The target is dUTP diphosphatase, an enzyme that hydrolyses dUTP and so helps keep uracil out of DNA.

Target sequence: MIRMHLKNEKCKPHIGSAGAAAIDLRIELGDERNPSSEMVVLSPGQSISRTTGVSVEIPEGWCAMIIPRSGLGTKGIEIMNTVGLIDSDYRGEIGITVRNKGKEDIVIGNYDRIAQMVIVPHMNPHCVEYVSDISELSDTARGASGFGSSGVK

The starting design is a 73-residue minibinder: GYATLPLIDPQGRSERFEVRRESPDRLVARIRERRDGSPPPDEDVALPDVLAALGLSPAAQREVERRADAILR

Predicted complex (target, then binder):
């Protein structure tokens, strides 16, 4: 069970089908300079950083990953701070940075679904053992293949 | 009500509009803050005319108009 705090009700994330792995986060455009902004036009190469208005309580042993939504890249939208990693003890608002990497102006509306969040389990990185010889690592059929030794078939 | 349309540049300054519905078929805009800091005109202008003057691409103009119409419905 994940607990969320929303800055306001319009920040409420979207969850798609019953099989959805991710939670869509929305961008809140208003800031101190323009508190009631309803849309922004980004020219090619421009970026904007904003909150999603979402804060999460993630269980210990889990983290959140902020990743691009499929289909936005074809519109020239890039999430510059991806992959974002949200630790289980972080309580701040989740922020995103959006850049127009395309060749045309793009329009982003207030509370548009702009990124998605997946909650995943992880190993404790404080649980690491350093071995002194590579032969102490277990053998596999792959071994060291994958760095300049890929086969051609 | 009003919608704000900031244009973002490297200095973080932008022109800001306030858009309102003047009549069922007419949206108008008023510039509240110019990018160069000069005083904005004290008048409402038809939204399509303001957007054309900004030099936005035709697709961006249509999207701005569509979203503004939906918000102010």
């Amino acid at each position: 069970m994940i607990r969320m705090h929303l800055k306001n009700e319009k920040c409420k994330p979207h969850i798609g089908s019953a099989g959805a792995a991710a939670i869509d986060l929305r961008i809140e455009l208003g800031d101190e300079r323009n508190p009631s902004s309803e849309m922004v036009v980004l020219s090619p190469g421009q970026s904007i950083s904003r909150t999603t208005g979402v804060s999460v309580e993630i269980p210990e042993g889990w983290c959140a990953m902020i990743i691009p939504r499929s289909g936005l890249g074809t519109k020239g939208i890039e999430i510059m701070n991806t992959v974002g990693l949200i630790d289980s003890d972080y309580r701040g608002e989740i922020g995103i940075t959006v850049r127009n990497k395309g060749k045309e102006d793009i329009v982003i509306g207030n509370y548009d679904r702009i990124a998605q969040m997946v909650i995943v389990p992880h190993m404790n990185p404080h649980c690491v053992e350093y071995v002194s010889d590579i032969s102490e690592l277990s053998d596999t059929a792959r071994g060291a293949s994958g760095f300049g030794s890929s086969g051609v078939k | 009500g009003y919608a704000t349309l900031p244009l973002i540049d490297p200095q973080g300054r932008s022109e800001r509009f306030e858009v309102r519905r003047e009549s069922p078929d007419r949206l108008v805009a008023r510039i509240r803050e110019r990018r160069d800091g000069s005083p904005p005109p004290d008048e409402d202008v038809a939204l399509p005319d303001v957007l054309a003057a900004l030099g936005l691409s035709p697709a961006a103009q249509r999207e701005v108009e569509r979203r503004a119409d939906a918000i102010l419905r």

The site centres on the target's M39–V41 strand, with V107 nearby and polar loops around it. The binder's first strand runs along this stretch, while its second helix contacts target E38, M39, V107 and D112. All structures and outcomes here come from computation, and none has been measured. Each variant is compared with its parent, the best design up to that point, and mutations always refer to the binder.

## Variant 1: D9W and A68N

D9W with A68N is predicted to diminish binding sharply. In the parent, D9 only grazes target Q46, and A68 only grazes target M39. The variant has no reliable docked arrangement, so neither the bulky tryptophan nor the polar asparagine can be singled out.

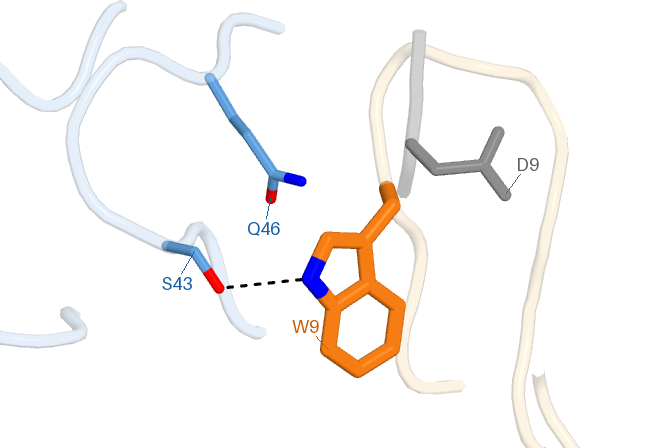
D9W near target S43 and Q46, with the old side chain gray, the new one orange and target residues blue. Only one of the repeated predictions is pictured each time, with dashes for its possible hydrogen bonds; a bond that most other predictions lack is treated as absent in the text.

## Variant 2: E63G

With E63G, predicted affinity falls steeply. E63, in the second helix, rests against target V107, and with glycine the binder cannot be placed confidently. Glycine removes that side-chain contact and tends to destabilise helices, either of which could explain the loss.

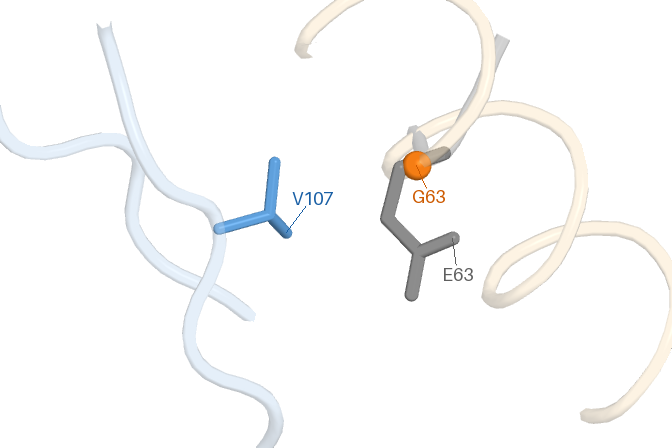
E63G beside target V107.

## Variant 3: V64K

V64K is computed to be strongly unfavorable. The parent's valine sits against target M39 and V107, and no dependable binding mode emerges with lysine. A long, charged side chain probably suits this hydrophobic patch poorly.

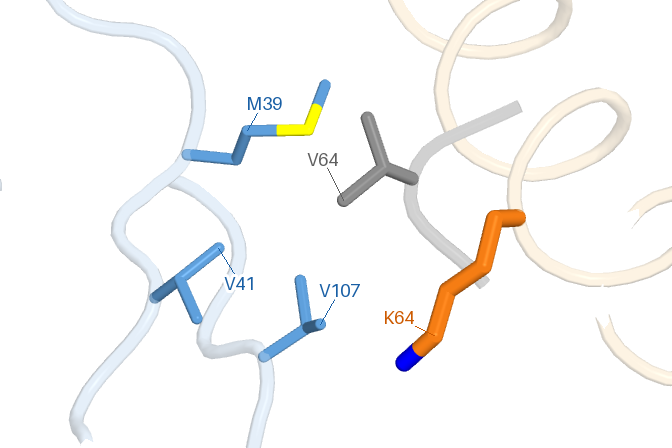
V64K laid onto the parent's pose, with target M39, V41 and V107.

## Variant 4: E33Q and V64R

When E33Q joins V64R, computed binding goes far down. Glutamine removes the charge behind the salt bridge from binder E33 to target R33, while arginine brings charge to the M39 and V107 patch on the target. The docking is again uncertain. Variant 3 suggests that position 64 could suffice to explain this, leaving the effect of E33Q unknown.

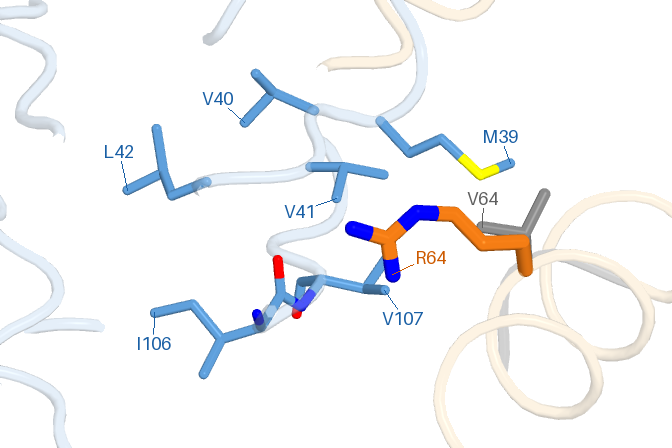
V64R laid onto the parent's pose, with target M39, V41 and V107 among the residues drawn.

## Variant 5: L7Y and Q11D

L7Y with Q11D is predicted to boost binding greatly. Tyrosine keeps the leucine's contact with target V41 and adds a hydrogen bond to target S43. Loop residue 11 goes from no consistent contact to brushing target Q46.

Binder P6 and I8 also gain backbone hydrogen bonds to target V41, and I8 reaches target L42. Better pairing of the two strands plausibly underlies the gain, though this variant cannot divide the credit between its mutations. Both carry forward into the new parent.

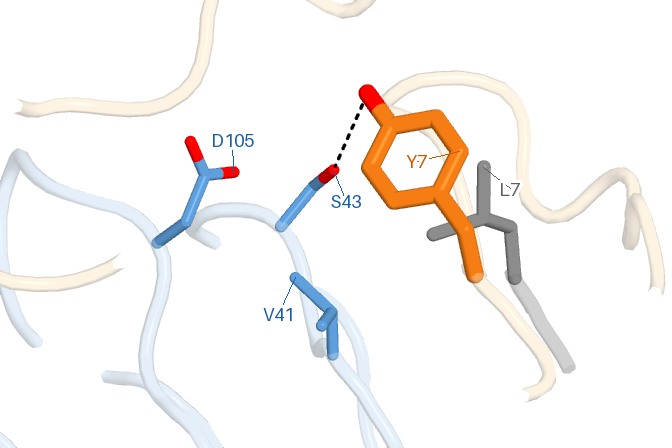
L7Y with target V41, S43 and D105.

## Variant 6: Y7F

Y7F brings a large decrease in predicted affinity. Without the hydroxyl, the bond to target S43 disappears and the ring hardly meets target V41. Binder A3 also loses target E38, and L5 and P6 lose target V40. Tyrosine appears to help seat the whole strand in a way that an aromatic ring alone does not.

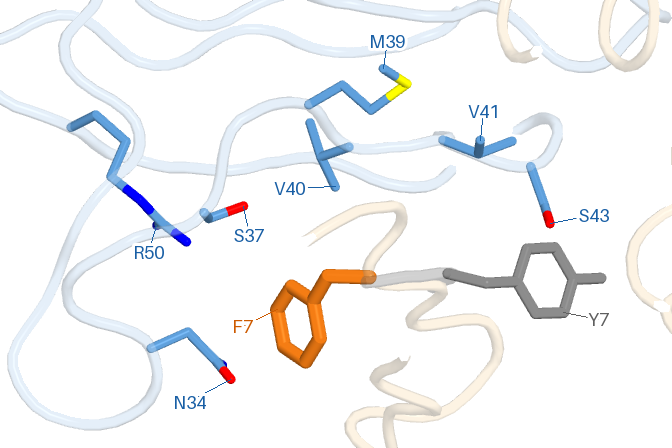
Y7F with the surrounding target residues, including V40, V41 and S43.

## Variant 7: E33D and A68L

Combining E33D and A68L is computed to be very unfavorable. The shorter aspartate keeps the salt bridge to target R33, and leucine makes fuller contact with target M39 than alanine does. However, binder A3 and T4 lose their hold on target S37 and E38. The larger leucine may displace the start of the strand, but neither mutation is tested alone.

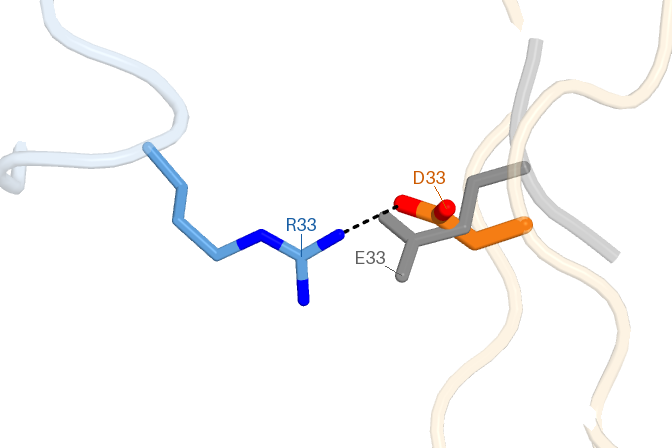
E33D beside target R33.

## Variant 8: A3H and V64Y

For A3H plus V64Y, predicted affinity falls a long way. Histidine retains little of the alanine's contact with target E38. Tyrosine keeps target M39 but trades V107 for V41, and binder residues 4 to 6 lose contacts with target S37 and V40. Extra bulk at either position could be lifting the strand.

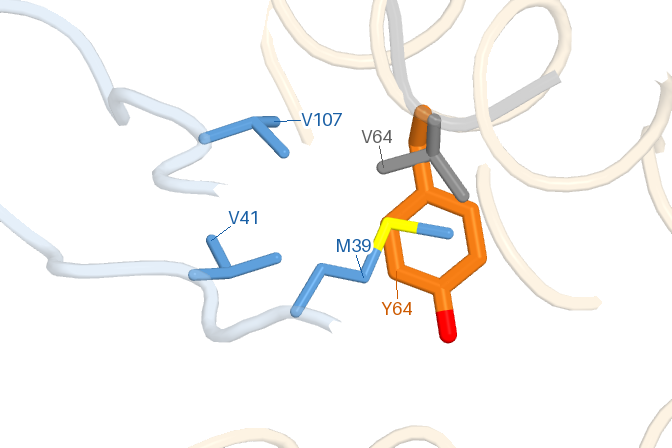
V64Y with target M39, V41 and V107.

## Variant 9: I8L and R16L

With I8L and R16L, computed binding goes down. L8 preserves the backbone bonds to target V41 and S43 but lacks the isoleucine's contact with target V40. L16 meets target N34 more closely than arginine does, binder R67 gains target G109, and T4 loses target S37. The branched isoleucine, which favors strands, may fit better, although the paired change leaves this open.

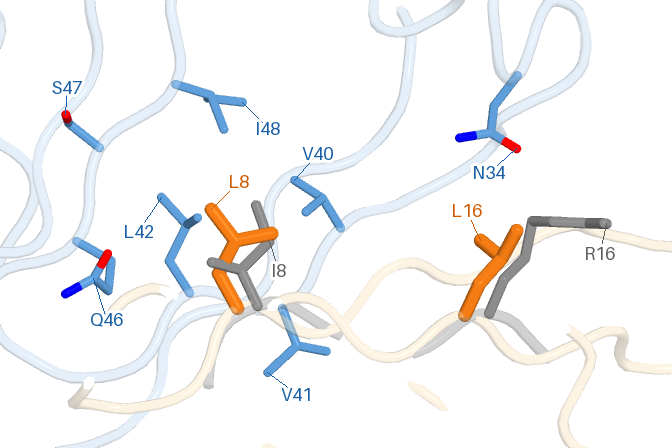
I8L and R16L with target residues including N34, V40, L42 and Q46.

## Variant 10: L5E and D11W

L5E together with D11W is predicted to diminish binding severely. L5 lies against target M39 and V40, whereas glutamate finds no lasting partner. Residue 11 swaps a glancing contact with target Q46 for one with S43. The binder shifts, and A3 and T4 come away from target S37 and E38. Charge in place of a hydrophobic contact is a likely cause, though tryptophan may contribute.

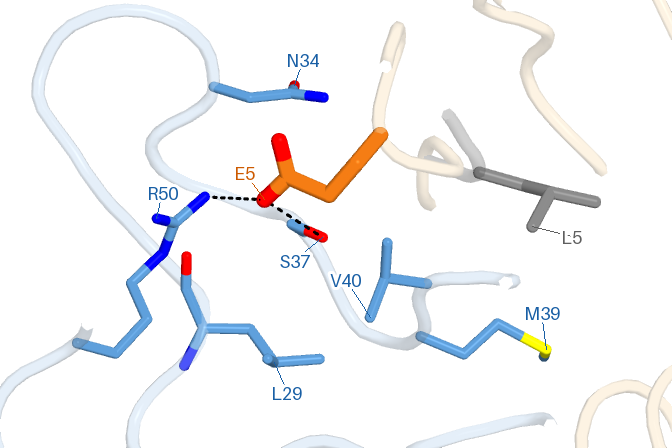
L5E with the parent binder laid onto the new pose, near target S37, M39 and V40.

## Variant 11: D9L and I71N

Under D9L and I71N, predicted affinity decreases sharply. L9 gains a backbone hydrogen bond to target Q46, but N71 only skims target E38, where isoleucine sits firmly. Binder L5 loses target V40, and A60 loses target D105. Weaker nonpolar contact at the helix end may outweigh the new bond, but the two effects are not separated.

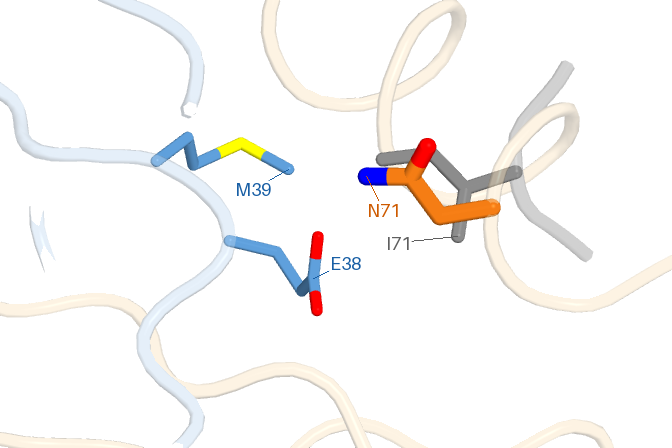
I71N with target E38 and M39.

## Variant 12: P6I

With P6I, predicted affinity rises. Isoleucine keeps the proline's contact with target N34 and its backbone bond to V41, while giving up contact with target S37 and V40. Binder L5 also loses that valine. In exchange, both I6 and T4 form backbone hydrogen bonds with target M39.

Proline has no backbone NH to donate, so replacing it probably lets the strands pair more completely. This variant becomes the parent.

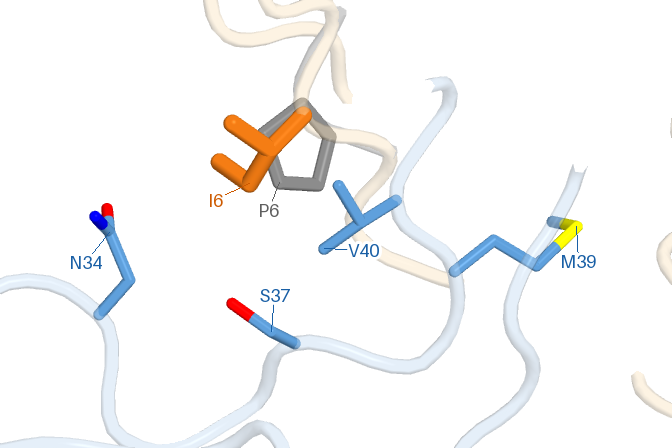
P6I with target N34, S37, M39 and V40.

## Variant 13: T4A

T4A leaves predicted affinity about the same. Alanine loses the threonine's hydrogen bond to target S36 and its contact with S37, but keeps the backbone bonds to target E38 and M39. The backbone seems to matter most here. Binder Y7 also loses its bond to target S43, so that bond alone may not explain the value of tyrosine. The parent keeps T4.

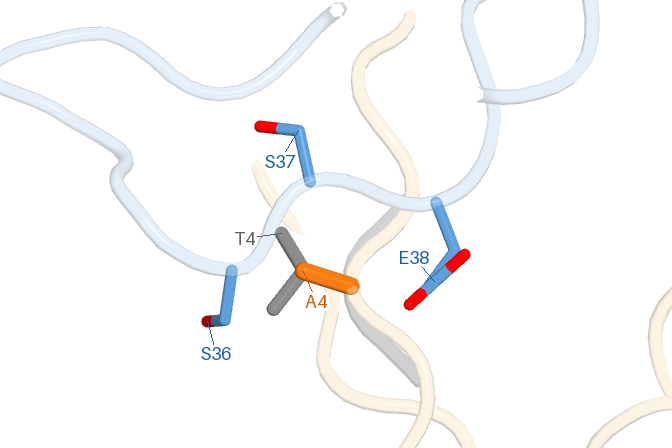
T4A with target S36, S37 and E38.

## Variant 14: L5R

After L5R, computed binding goes down steeply. Arginine abandons target M39 for S36 and makes a backbone bond to target E38, which binder T4 loses. A3 and T4 also lose their other contacts with target E38 and S37, while R16 settles against target N34. The strand seems to slip out of register, and together with L5E this suggests that neither charge suits position 5.

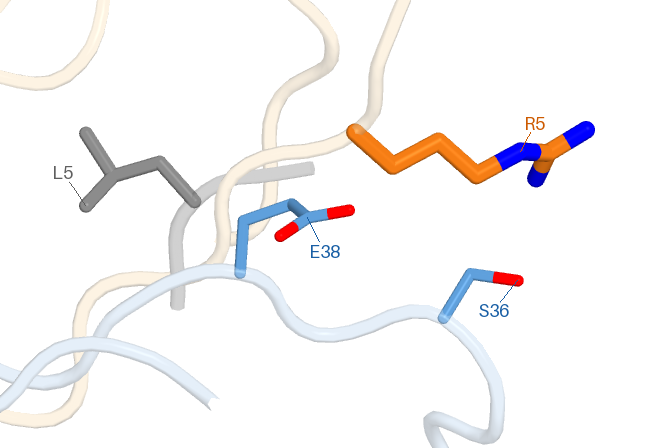
L5R with the parent binder laid onto the new pose, beside target S36 and E38.

## Variant 15: L5M

L5M is computed to be roughly neutral. Methionine maintains the contact with target M39 and also reaches target V41. Staying hydrophobic appears sufficient, and the extra reach brings no evident benefit, so the parent retains leucine.

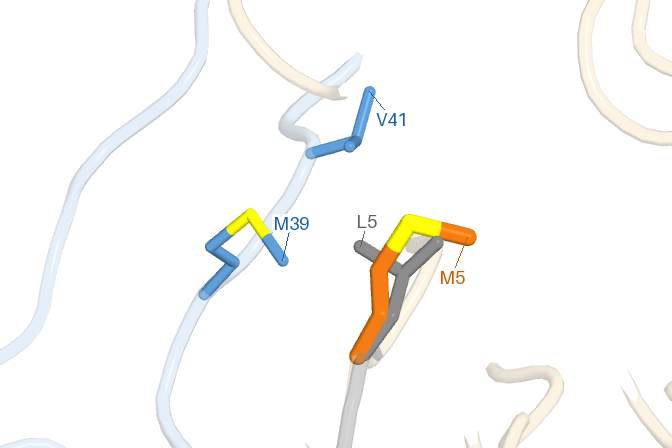
L5M with target M39 and V41.

## Variant 16: E63Q

With E63Q, computed binding holds steady. Glutamine lies against target V107 just as glutamate does. Given the result with glycine, this position seems to need a helix-compatible side chain that covers the valine, with or without charge. The parent is unchanged.

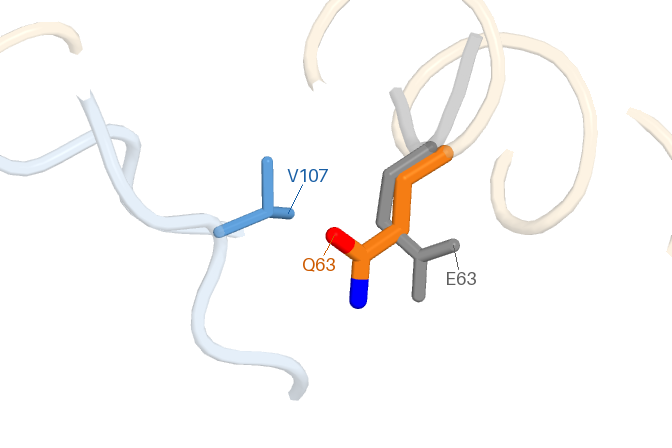
E63Q beside target V107.

## Variant 17: L5F and D11A

L5F with D11A makes little difference to predicted affinity, and neither is kept. Phenylalanine contacts target M39 and adds V41, as methionine does, while alanine brushes target Q46 much like aspartate. Unless the effects cancel, D11 is dispensable, which points to L7Y as the main contributor in variant 5.

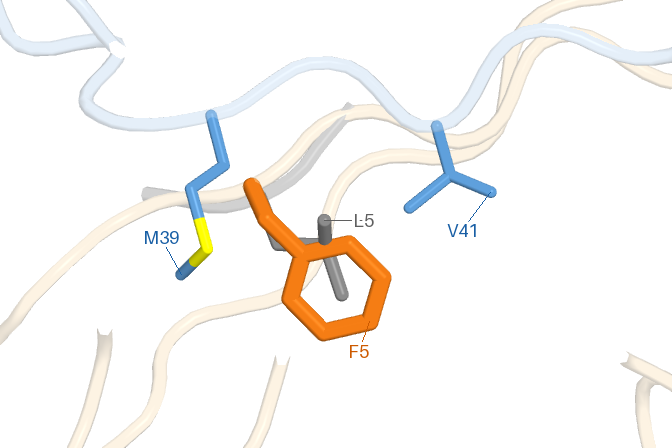
L5F with target M39 and V41.

## Variant 18: I6L and P10A

For I6L and P10A, predicted affinity stays essentially level. Leucine keeps the backbone bonds to target M39 and V41 while exchanging target N34 for V40. A10 keeps the backbone bond to target Q46 and replaces the proline's contact with S43 by another backbone bond. Binder R67 gains target G109, and Y7 loses its bond to target S43. The result fits the idea that position 6 chiefly needs a free backbone NH. Neither mutation is carried forward.

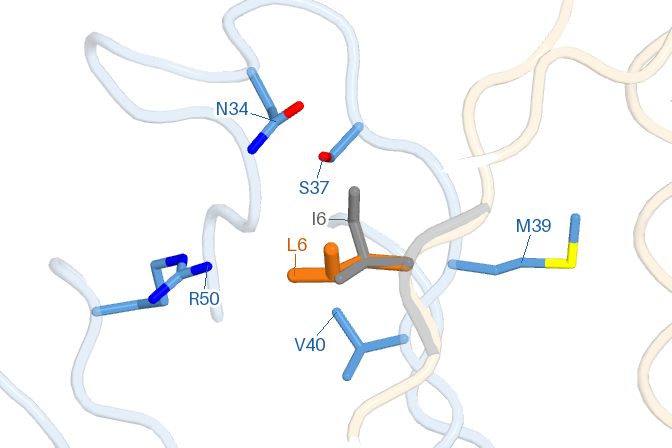
I6L with target residues including N34, M39 and V40.

## What the target wants

The best design is variant 12, which carries P6I, L7Y and Q11D. Its modelled interface is confident, and its predicted affinity is far above that of the start.

Final sequence: GYATLIYIDPDGRSERFEVRRESPDRLVARIRERRDGSPPPDEDVALPDVLAALGLSPAAQREVERRADAILR

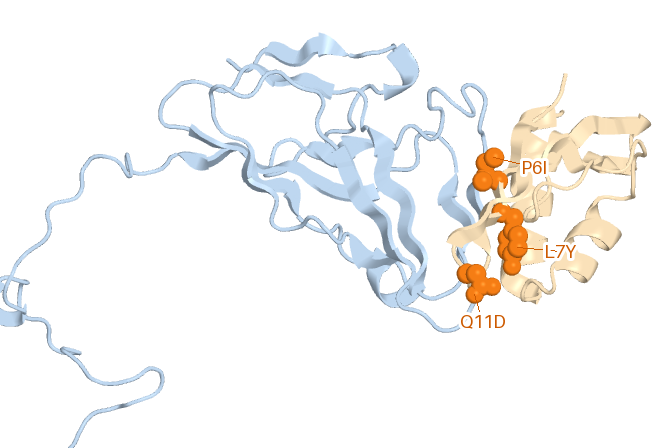
The final complex, with the target pale blue, the binder pale orange and the side chains that differ from the start as orange spheres.

The predictions favor a binder strand whose residues 4, 6 and 8 pair through the backbone with target E38 to S43. Position 4 accepts threonine or alanine, and position 6 suits isoleucine, or apparently leucine, better than proline. Position 5 needs a hydrophobic side chain against target M39, such as leucine, methionine or phenylalanine. Tyrosine is favored at 7, by target V41 and S43, and isoleucine is the safer choice at 8.

On the helix, the predictions favor glutamate or glutamine at 63 and a compact valine at 64, both against target V107. Binder R67 and E33 form salt bridges with target D112 and R33, though their importance is not isolated.

The changes to avoid are charge at 5, positive charge at 64, glycine at 63 and phenylalanine at 7. Larger residues at 3, 64 or 68 and a polar residue at 71 also warrant caution, although that evidence comes from paired mutations.